Engineer: The target is a GntR-family transcriptional regulator from Pseudomonadaceae, and the site is a helical surface mixing charged and nonpolar side chains.

Target sequence: MSSMREILELRLGLESQAVALAARRRTEEQLAAMRQALDDYQDALAGARSCVEADRRFHLLIAEATGNPYFGEIMRHPGDAPIPRNRIDSGERNGKELARHGYLANLEHEAILKAIRHQDPDAARAAMWSHLSNSRERFAPDE

Starting antibody Fv: VH: QVQLVQSGAEVKKPGASVKVSCKASGYSFTIYNMHWVRQAPGQGLEWMGYIHIKFRRIKYNEKFKGKATMTSDTSASTAYMELSSLRSDDTAVYYCARQDYADSGLDYWGQGTTVTVSS VL: DIVMTQSPSTLSASVGDRVTITCKASQSYVIEAAWYQQKPGKAPKLLISDNSHRQSGVPSRFSGSGSGTEFTLTISSLQPDDFATYFCQQDSFRIFTFGQGTKLEIK

Predicted structure:
């Protein structure tokens, strides 16, 4: 729980910058791949399956679209495996609450992709910041 | 210049099938969604589904599952939609339309293919 | 399934009028909306995507707004070329639904 919050703090800075660079530098092929990752996220959500791999791939694709290989290298590091969004510690938590968190994250992802498509670094940064801030709040409900 | 050129009008009898083609030019065919939309005489637009050519993702409107089959030929930059077991209420204009992968709209449309089902 | 309800179904107006067409989604799963113009015998033409993004070549008198479950197309000063049928369309995670259409007729 606290380790998750610390990692999300790091991601706030790192990925907000990555997405702003990606918005300026992405190719059409990279944008199409990002779209596919979000479609996979939706498929997993609709099928009541884990969204973790699709979520990880979406964020990694953004990092790669920066054109700076160190963003992707840092995010692919084995010790920094993607943190499951909407993960709840008990493992048997309310399925409706988990689905709601997945739906909200899905909306946040679409806003990020739209900003990247429009090559708007400021909108992309704001959308990513909001997304990661909301994710941090969702993982700290028992303060 | 993005263009979507569809095959010509078809007249079919009930029980037959029809395959409508949509030839794309002026853009990278494989990285965009291709949608199919129908419009019955005097009626509105009805979404049938889409195919993403590169990733081979296909989604059907549930109403058309089992009725419509979407395919593509990348070497010909052509999308296809086949309708089986035609009935008179399948009479409509059938459009192909492109979607940018982060856009909510269909930015380029084919001219439409009229399919008439009558005995 | 998400239902998109357009209002009004028919709209009579004069050249120079400001007209507004509204589209309401039955559920909050709608992410973005698009608007199309269709003239008889022609394919629909995309006017607005992503709620408010006007397409290239579309006159500035066309504007879109809204979010969540309500979306609006506004034509600020109606021209003779604008008399047509207008459709809204929702995109809910790549599942599309069209509204039933609004016929804009000359008064």
């Amino acid at each position: 729980m606290s380790s998750m919050r610390e990692i999300l703090e790091l991601r706030l800075g790192l990925e907000s910058q990555a997405v702003a660079l990606a918005a300026r530098r992405r190719t059409e092929e990279q944008l199409a791949a990002m779209r596919q990752a979000l479609d996979d996220y939706q498929d997993a959500l609709a099928g009541a399956r884990s969204c973790v791999e699709a979520d990880r791939r979406f964020h990694l694709l953004i990092a790669e679209a920066t054109g700076n290989p160190y963003f992707g290298e840092i995010m692919r590091h084995p010790g920094d495996a993607p943190i499951p969004r909407n993960r709840i510690d008990s493992g048997e938590r309310n399925g409706k609450e988990l689905a709601r968190h997945g739906y909200l994250a899905n909306l946040e992802h679409e806003a990020i992709l739209k900003a990247i498509r429009h090559q708007d670094p400021d909108a992309a940064r704001a959308a990513m910041w909001s997304h990661l801030s909301n994710s941090r709040e969702r993982f700290a409900p028992d303060e | 210049q993005v263009q979507l050129v569809q095959s010509g009008a078809e007249v079919k009898k009930p029980g037959a099938s029809v395959k409508v083609s949509c030839k794309a030019s002026g853009y990278s065919f494989t990285i965009y969604n291709m949608h199919w939309v129908r419009q019955a005489p005097g009626q509105g637009l009805e979404w049938m589904g889409y195919i993403h050519i590169k990733f081979r993702r296909i989604k059907y409107n549930e109403k058309f599952k089992g009725k419509a089959t979407m395919t593509s030929d990348t070497s010909a930059s052509t999308a296809y939609m086949e309708l089986s077991s035609l009935r008179s209420d399948d009479t409509a204009v059938y459009y192909c339309a492109r979607q940018d992968y982060a856009d909510s709209g269909l930015d380029y449309w084919g001219q439409g293919t009229t399919v008439t089902v009558s005995s | 399934d998400i239902v998109m309800t357009q209002s009004p179904s028919t709209l009579s107006a004069s050249v120079g009028d400001r007209v507004t067409i509204t589209c309401k989604a039955s559920q909050s799963y709608v992410i973005e909306a698009a608007w199309y113009q269709q003239k008889p015998g022609k394919a629909p033409k995309l006017l607005i995507s992503d709620n408010s993004h006007r397409q290239s070549g579309v006159p500035s008198r066309f504007s879109g707004s809204g979010s969540g479950t309500e979306f609006t197309l506004t034509i600020s000063s109606l021209q003779p070329d604008d008399f047509a049928t207008y459709f809204c369309q929702q995109d809910s995670f790549r599942i599309f639904t069209f509204g039933q259409g609004t016929k804009l007729e000359i008064k």

Analyst: Numbering runs sequentially along each chain. All structures and outcomes here are computed predictions about the interface, not measurements.

Engineer: What does light-chain E32D/R94Q do?

Analyst: Predicted affinity is higher, and this mutant becomes the working design. The shorter D32 keeps the salt bridge to target K114. Q94 still rests against target R35 but no longer brings a positive charge beside it. That relief may explain the gain, though neither substitution is isolated.

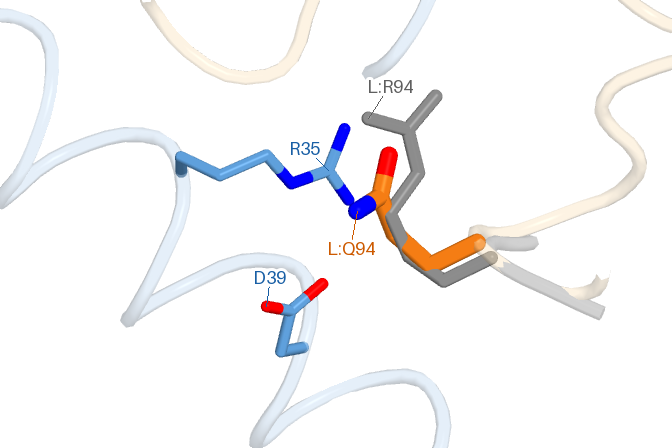
Light-chain R94Q near target R35 and D39, with the old side chain gray, the new one orange and target residues blue. In every panel, a dashed line is a polar contact in that particular model; a bond that most other predictions lack is treated as absent in the text.

Engineer: And heavy-chain R57Q with light-chain F93Y?

Analyst: The pair is predicted to be very harmful. R57 forms salt bridges with target D39, D40 and D43, while F93 lies against target Q42, Y103, N106, L107 and E110. The mutant cannot be placed reliably, so lost charge pairing is only a likely cause.

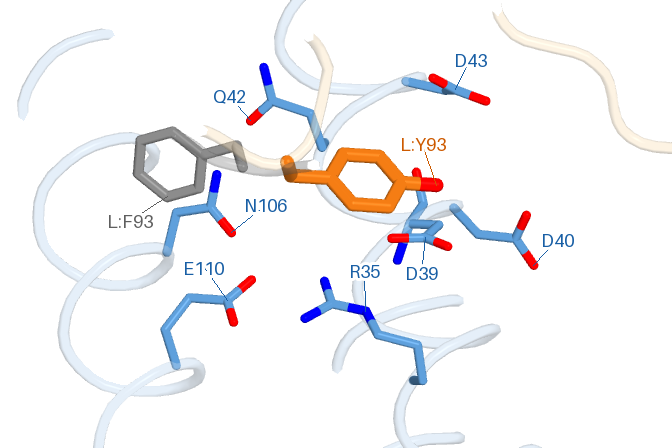
Light-chain F93Y, overlaid on the earlier pose, near target Q42, N106 and E110.

Engineer: What about heavy-chain F55N?

Analyst: The modelled interaction gets much weaker. Asparagine hydrogen-bonds to target Q36 where the ring packed against it, the pose shifts, and heavy-chain I31 leaves target E28. The hydrogen bond seems a poor replacement for the ring's surface.

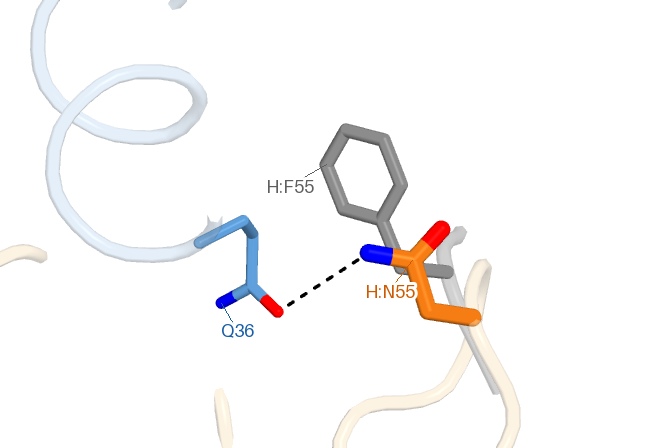
Heavy-chain F55N beside target Q36.

Engineer: How does light-chain F93K fare?

Analyst: It is predicted to be harmless but no improvement, so F93 stays. Of the ring's partners, lysine keeps only target E110, and it sits near the like-charged target R35. Heavy-chain F55 gains contact with target A32, but the contacts don't readily explain the tolerance.

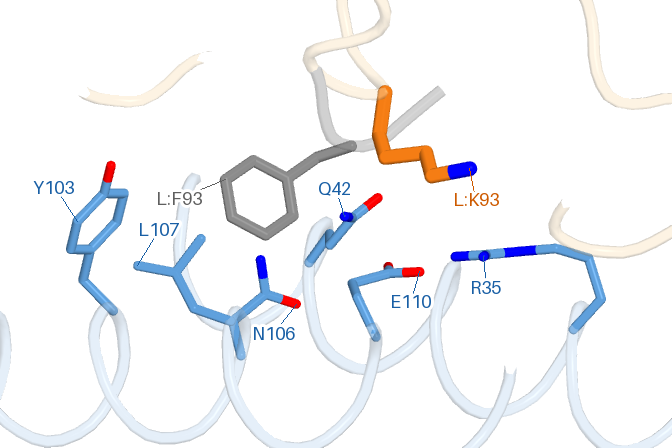
Light-chain F93K among target R35, Y103, L107 and E110.

Engineer: What happens with heavy-chain F55Y/Y101F plus light-chain Y29F?

Analyst: This is expected to be a stronger binder and becomes the working design. Y55 keeps a ring against target Q36. F101 gives up a hydrogen bond to target E28 and contact with R117, and now touches A32 alongside E28 and L31. Light-chain F29 reaches target L107 as well as Y103, and heavy-chain K54 pairs with target E29. Better nonpolar packing may be responsible, but no single substitution can take the credit.

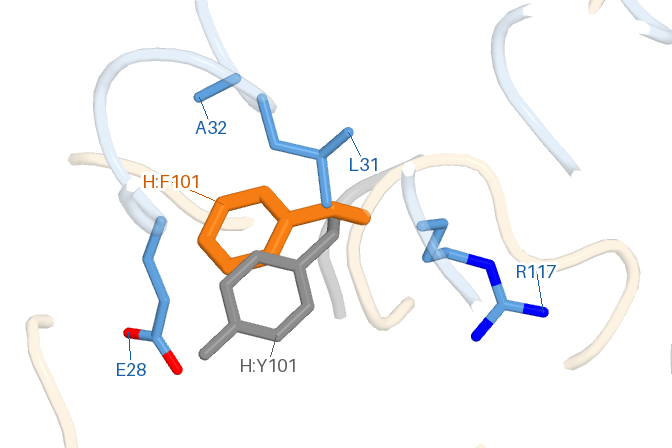
Heavy-chain Y101F near target E28, L31, A32 and R117.

Engineer: And heavy-chain Y55I/R57Y with light-chain F93K?

Analyst: Predicted affinity is far lower, and there is no trustworthy pose. The ring against target Q36 is gone, as is the arginine facing target D39, D40 and D43. Since F93K alone was tolerated earlier, suspicion falls on the heavy-chain substitutions.

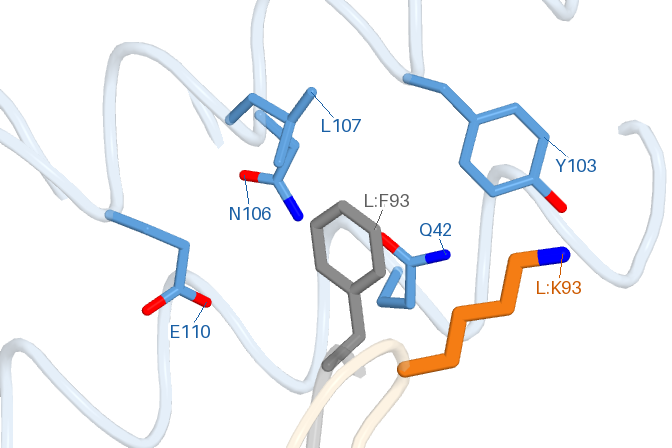
Light-chain F93K, overlaid on the earlier pose, near target Y103, L107 and E110.

Engineer: What about heavy-chain D103W with light-chain D32E/H53N?

Analyst: The modelled interaction gets weaker. W103 trades a salt bridge with target R117 for packing against H118, which N53 no longer holds. E32 pairs with both target K114 and R117, apparently without compensating, and heavy-chain A102 loses target L113.

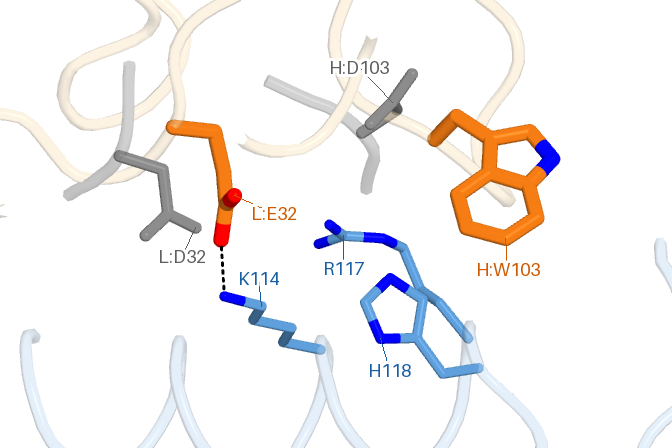
Light-chain D32E and heavy-chain D103W near target K114, R117 and H118.

Engineer: How does light-chain F93W do?

Analyst: It is predicted to be harmful. Tryptophan keeps phenylalanine's partners except target E110, so the larger ring may fit this patch less well.

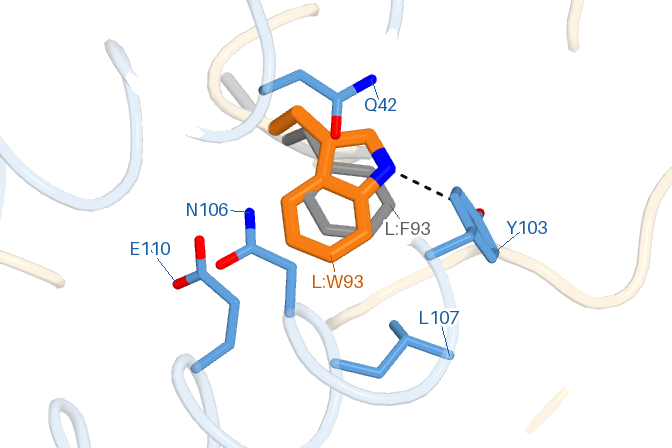
Light-chain F93W among target Q42, Y103, N106, L107 and E110.

Engineer: And light-chain D32Y/S49M?

Analyst: Predicted affinity is lower. Y32 lies against target K114 without the salt bridge, and light-chain D50 loses its bridge to target R117. Framework position 49 only grazes the target, at R117 before and H118 after, so lost charge pairing is the likelier cause.

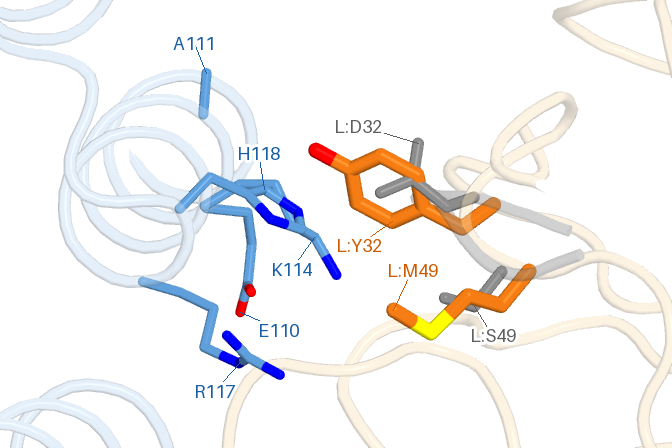
Light-chain D32Y/S49M near target K114, R117 and H118.

Engineer: What does heavy-chain Y55N/A102V/D103R give?

Analyst: This mutant is expected to be a much weaker binder. N55 again swaps packing for a hydrogen bond to target Q36. V102 moves from target L113 and R117 to E28, and R103 cannot keep the salt bridge with R117. Heavy-chain K54 and R57 also lose their bridges to target E29 and D39, respectively, suggesting a widespread disturbance.

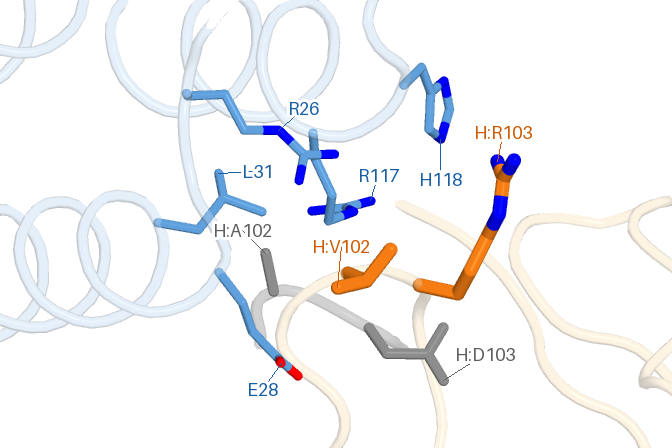
Heavy-chain A102V/D103R, with the old binder overlaid on the new pose, near target E28, L31, R117 and H118.

Engineer: What about light-chain N51W?

Analyst: Predicted affinity is far lower. Both side chains merely brush target K114, so the contacts don't explain it. The bulky ring might disturb the loop carrying light-chain D50.

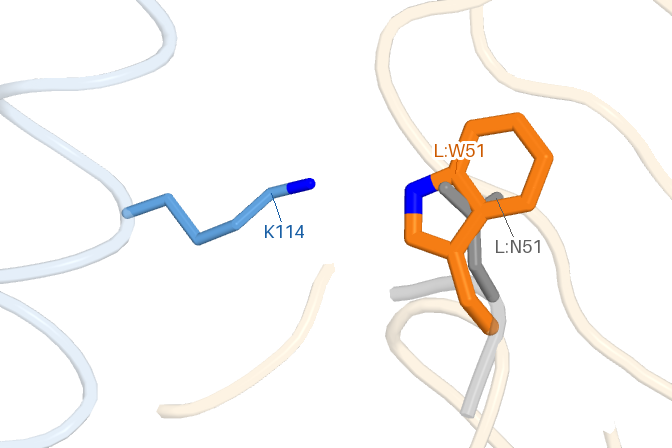
Light-chain N51W beside target K114.

Engineer: And heavy-chain A102V alone?

Analyst: Predicted affinity is about unchanged, so A102 stays. Valine keeps contact with target L113 and R117 and adds a backbone hydrogen bond to K114, while light-chain D50 loses its bridge to target R117. These changes may cancel.

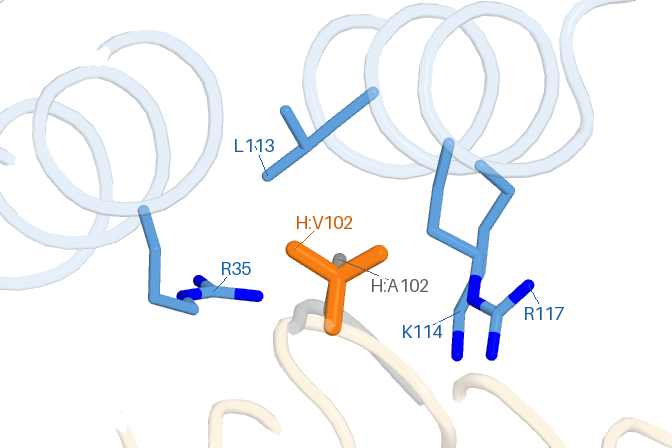
Heavy-chain A102V near target L113, K114 and R117.

Engineer: How does heavy-chain F101I fare?

Analyst: It is predicted to be helpful and joins the working design. Isoleucine keeps the packing against target E28, L31 and A32, and its backbone now hydrogen-bonds to R117. Neighbouring heavy-chain A102 also reaches target L31, suggesting that the smaller side chain lets the loop settle closer.

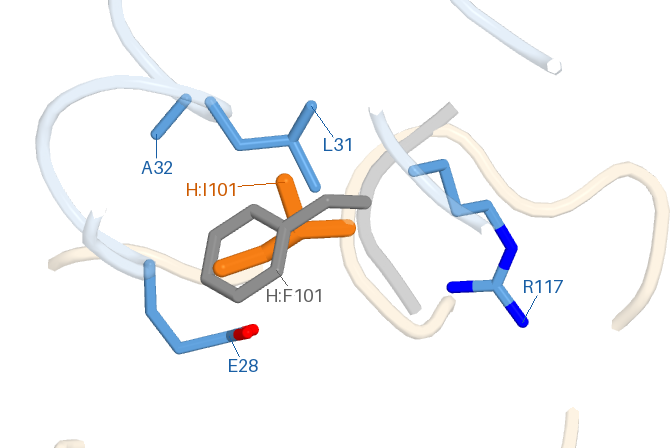
Heavy-chain F101I near target E28, L31, A32 and R117.

Engineer: What about heavy-chain I101K with light-chain Q94E?

Analyst: The modelled interaction gets much weaker, with no dependable pose to inspect. Lysine puts a charge where isoleucine met nonpolar target L31 and A32, which may be costly. The effect of glutamate, replacing the glutamine against target R35, cannot be separated.

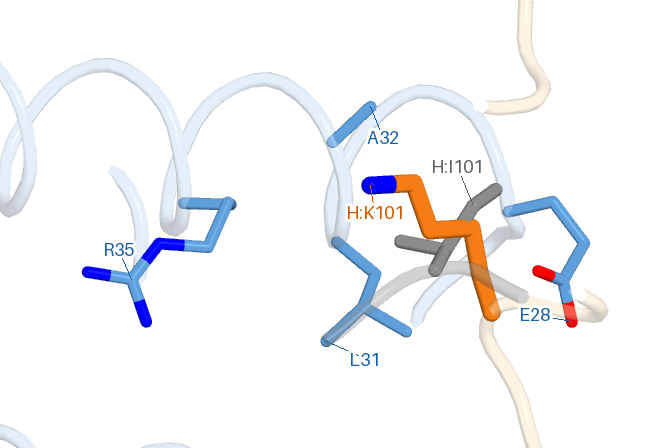
Heavy-chain I101K near target E28, L31, A32 and R35.

Engineer: And heavy-chain Y50E with light-chain F93L?

Analyst: Together they are predicted to be very harmful. L93 keeps only target Q42 and Y103. Y50 skimmed target D39, whereas E50 has no steady partner, and light-chain D50 loses its bridge to target K114. Because lysine at light-chain 93 also shed contacts yet was tolerated, the added acid near target D39 may matter.

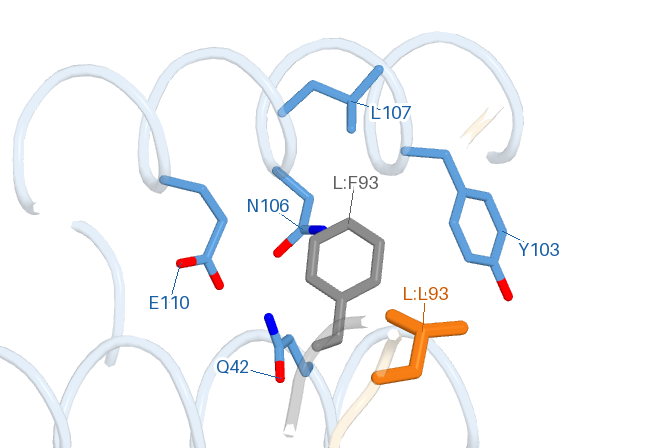
Light-chain F93L among target Q42, Y103, N106, L107 and E110.

Engineer: Which design comes out best overall?

Analyst: The one carrying heavy-chain F55Y/Y101I and light-chain Y29F/E32D/R94Q relative to the start. Its predicted affinity is far higher, and its interface is modelled with confidence.

Final sequence: VH: QVQLVQSGAEVKKPGASVKVSCKASGYSFTIYNMHWVRQAPGQGLEWMGYIHIKYRRIKYNEKFKGKATMTSDTSASTAYMELSSLRSDDTAVYYCARQDIADSGLDYWGQGTTVTVSS VL: DIVMTQSPSTLSASVGDRVTITCKASQSFVIDAAWYQQKPGKAPKLLISDNSHRQSGVPSRFSGSGSGTEFTLTISSLQPDDFATYFCQQDSFQIFTFGQGTKLEIK

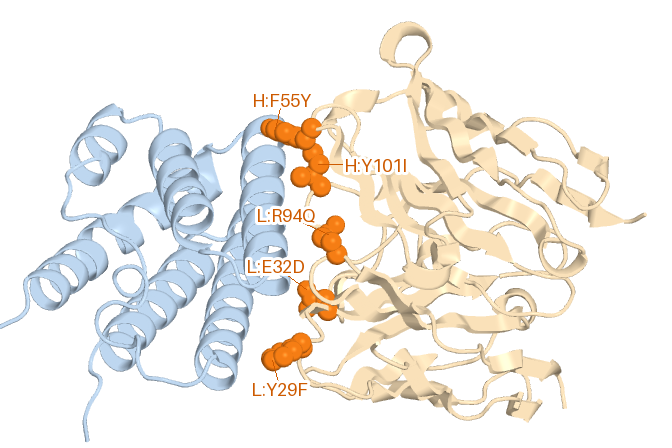
The whole final complex, with the target pale blue, the binder pale orange and side chains that differ from the start as orange spheres.

Engineer: What does this target want from a binder?

Analyst: The predictions favor complementary charge in two regions. Basic heavy-chain R57 and K59 face the target's acidic patch of D39, D40 and D43. Acidic heavy-chain D100 and D103, with light-chain D32 and D50, face its basic patch of K114 and R117. Beside target R35, neutral glutamine appears to suit light-chain 94.

For packing, they favor an aromatic ring at heavy-chain 55 against target Q36, isoleucine at heavy-chain 101 against target L31 and A32, and alanine or valine at heavy-chain 102. Phenylalanine suits light-chain 29 and 93 against target Y103 and L107, although lysine is tolerated at 93.

They argue against asparagine at heavy-chain 55 and tryptophan at light-chain 51 or 93. Removing the charges at heavy-chain 57 and 103 or light-chain 32, or adding one at heavy-chain 50 or 101, also looks unfavorable, though that evidence comes only from combined substitutions.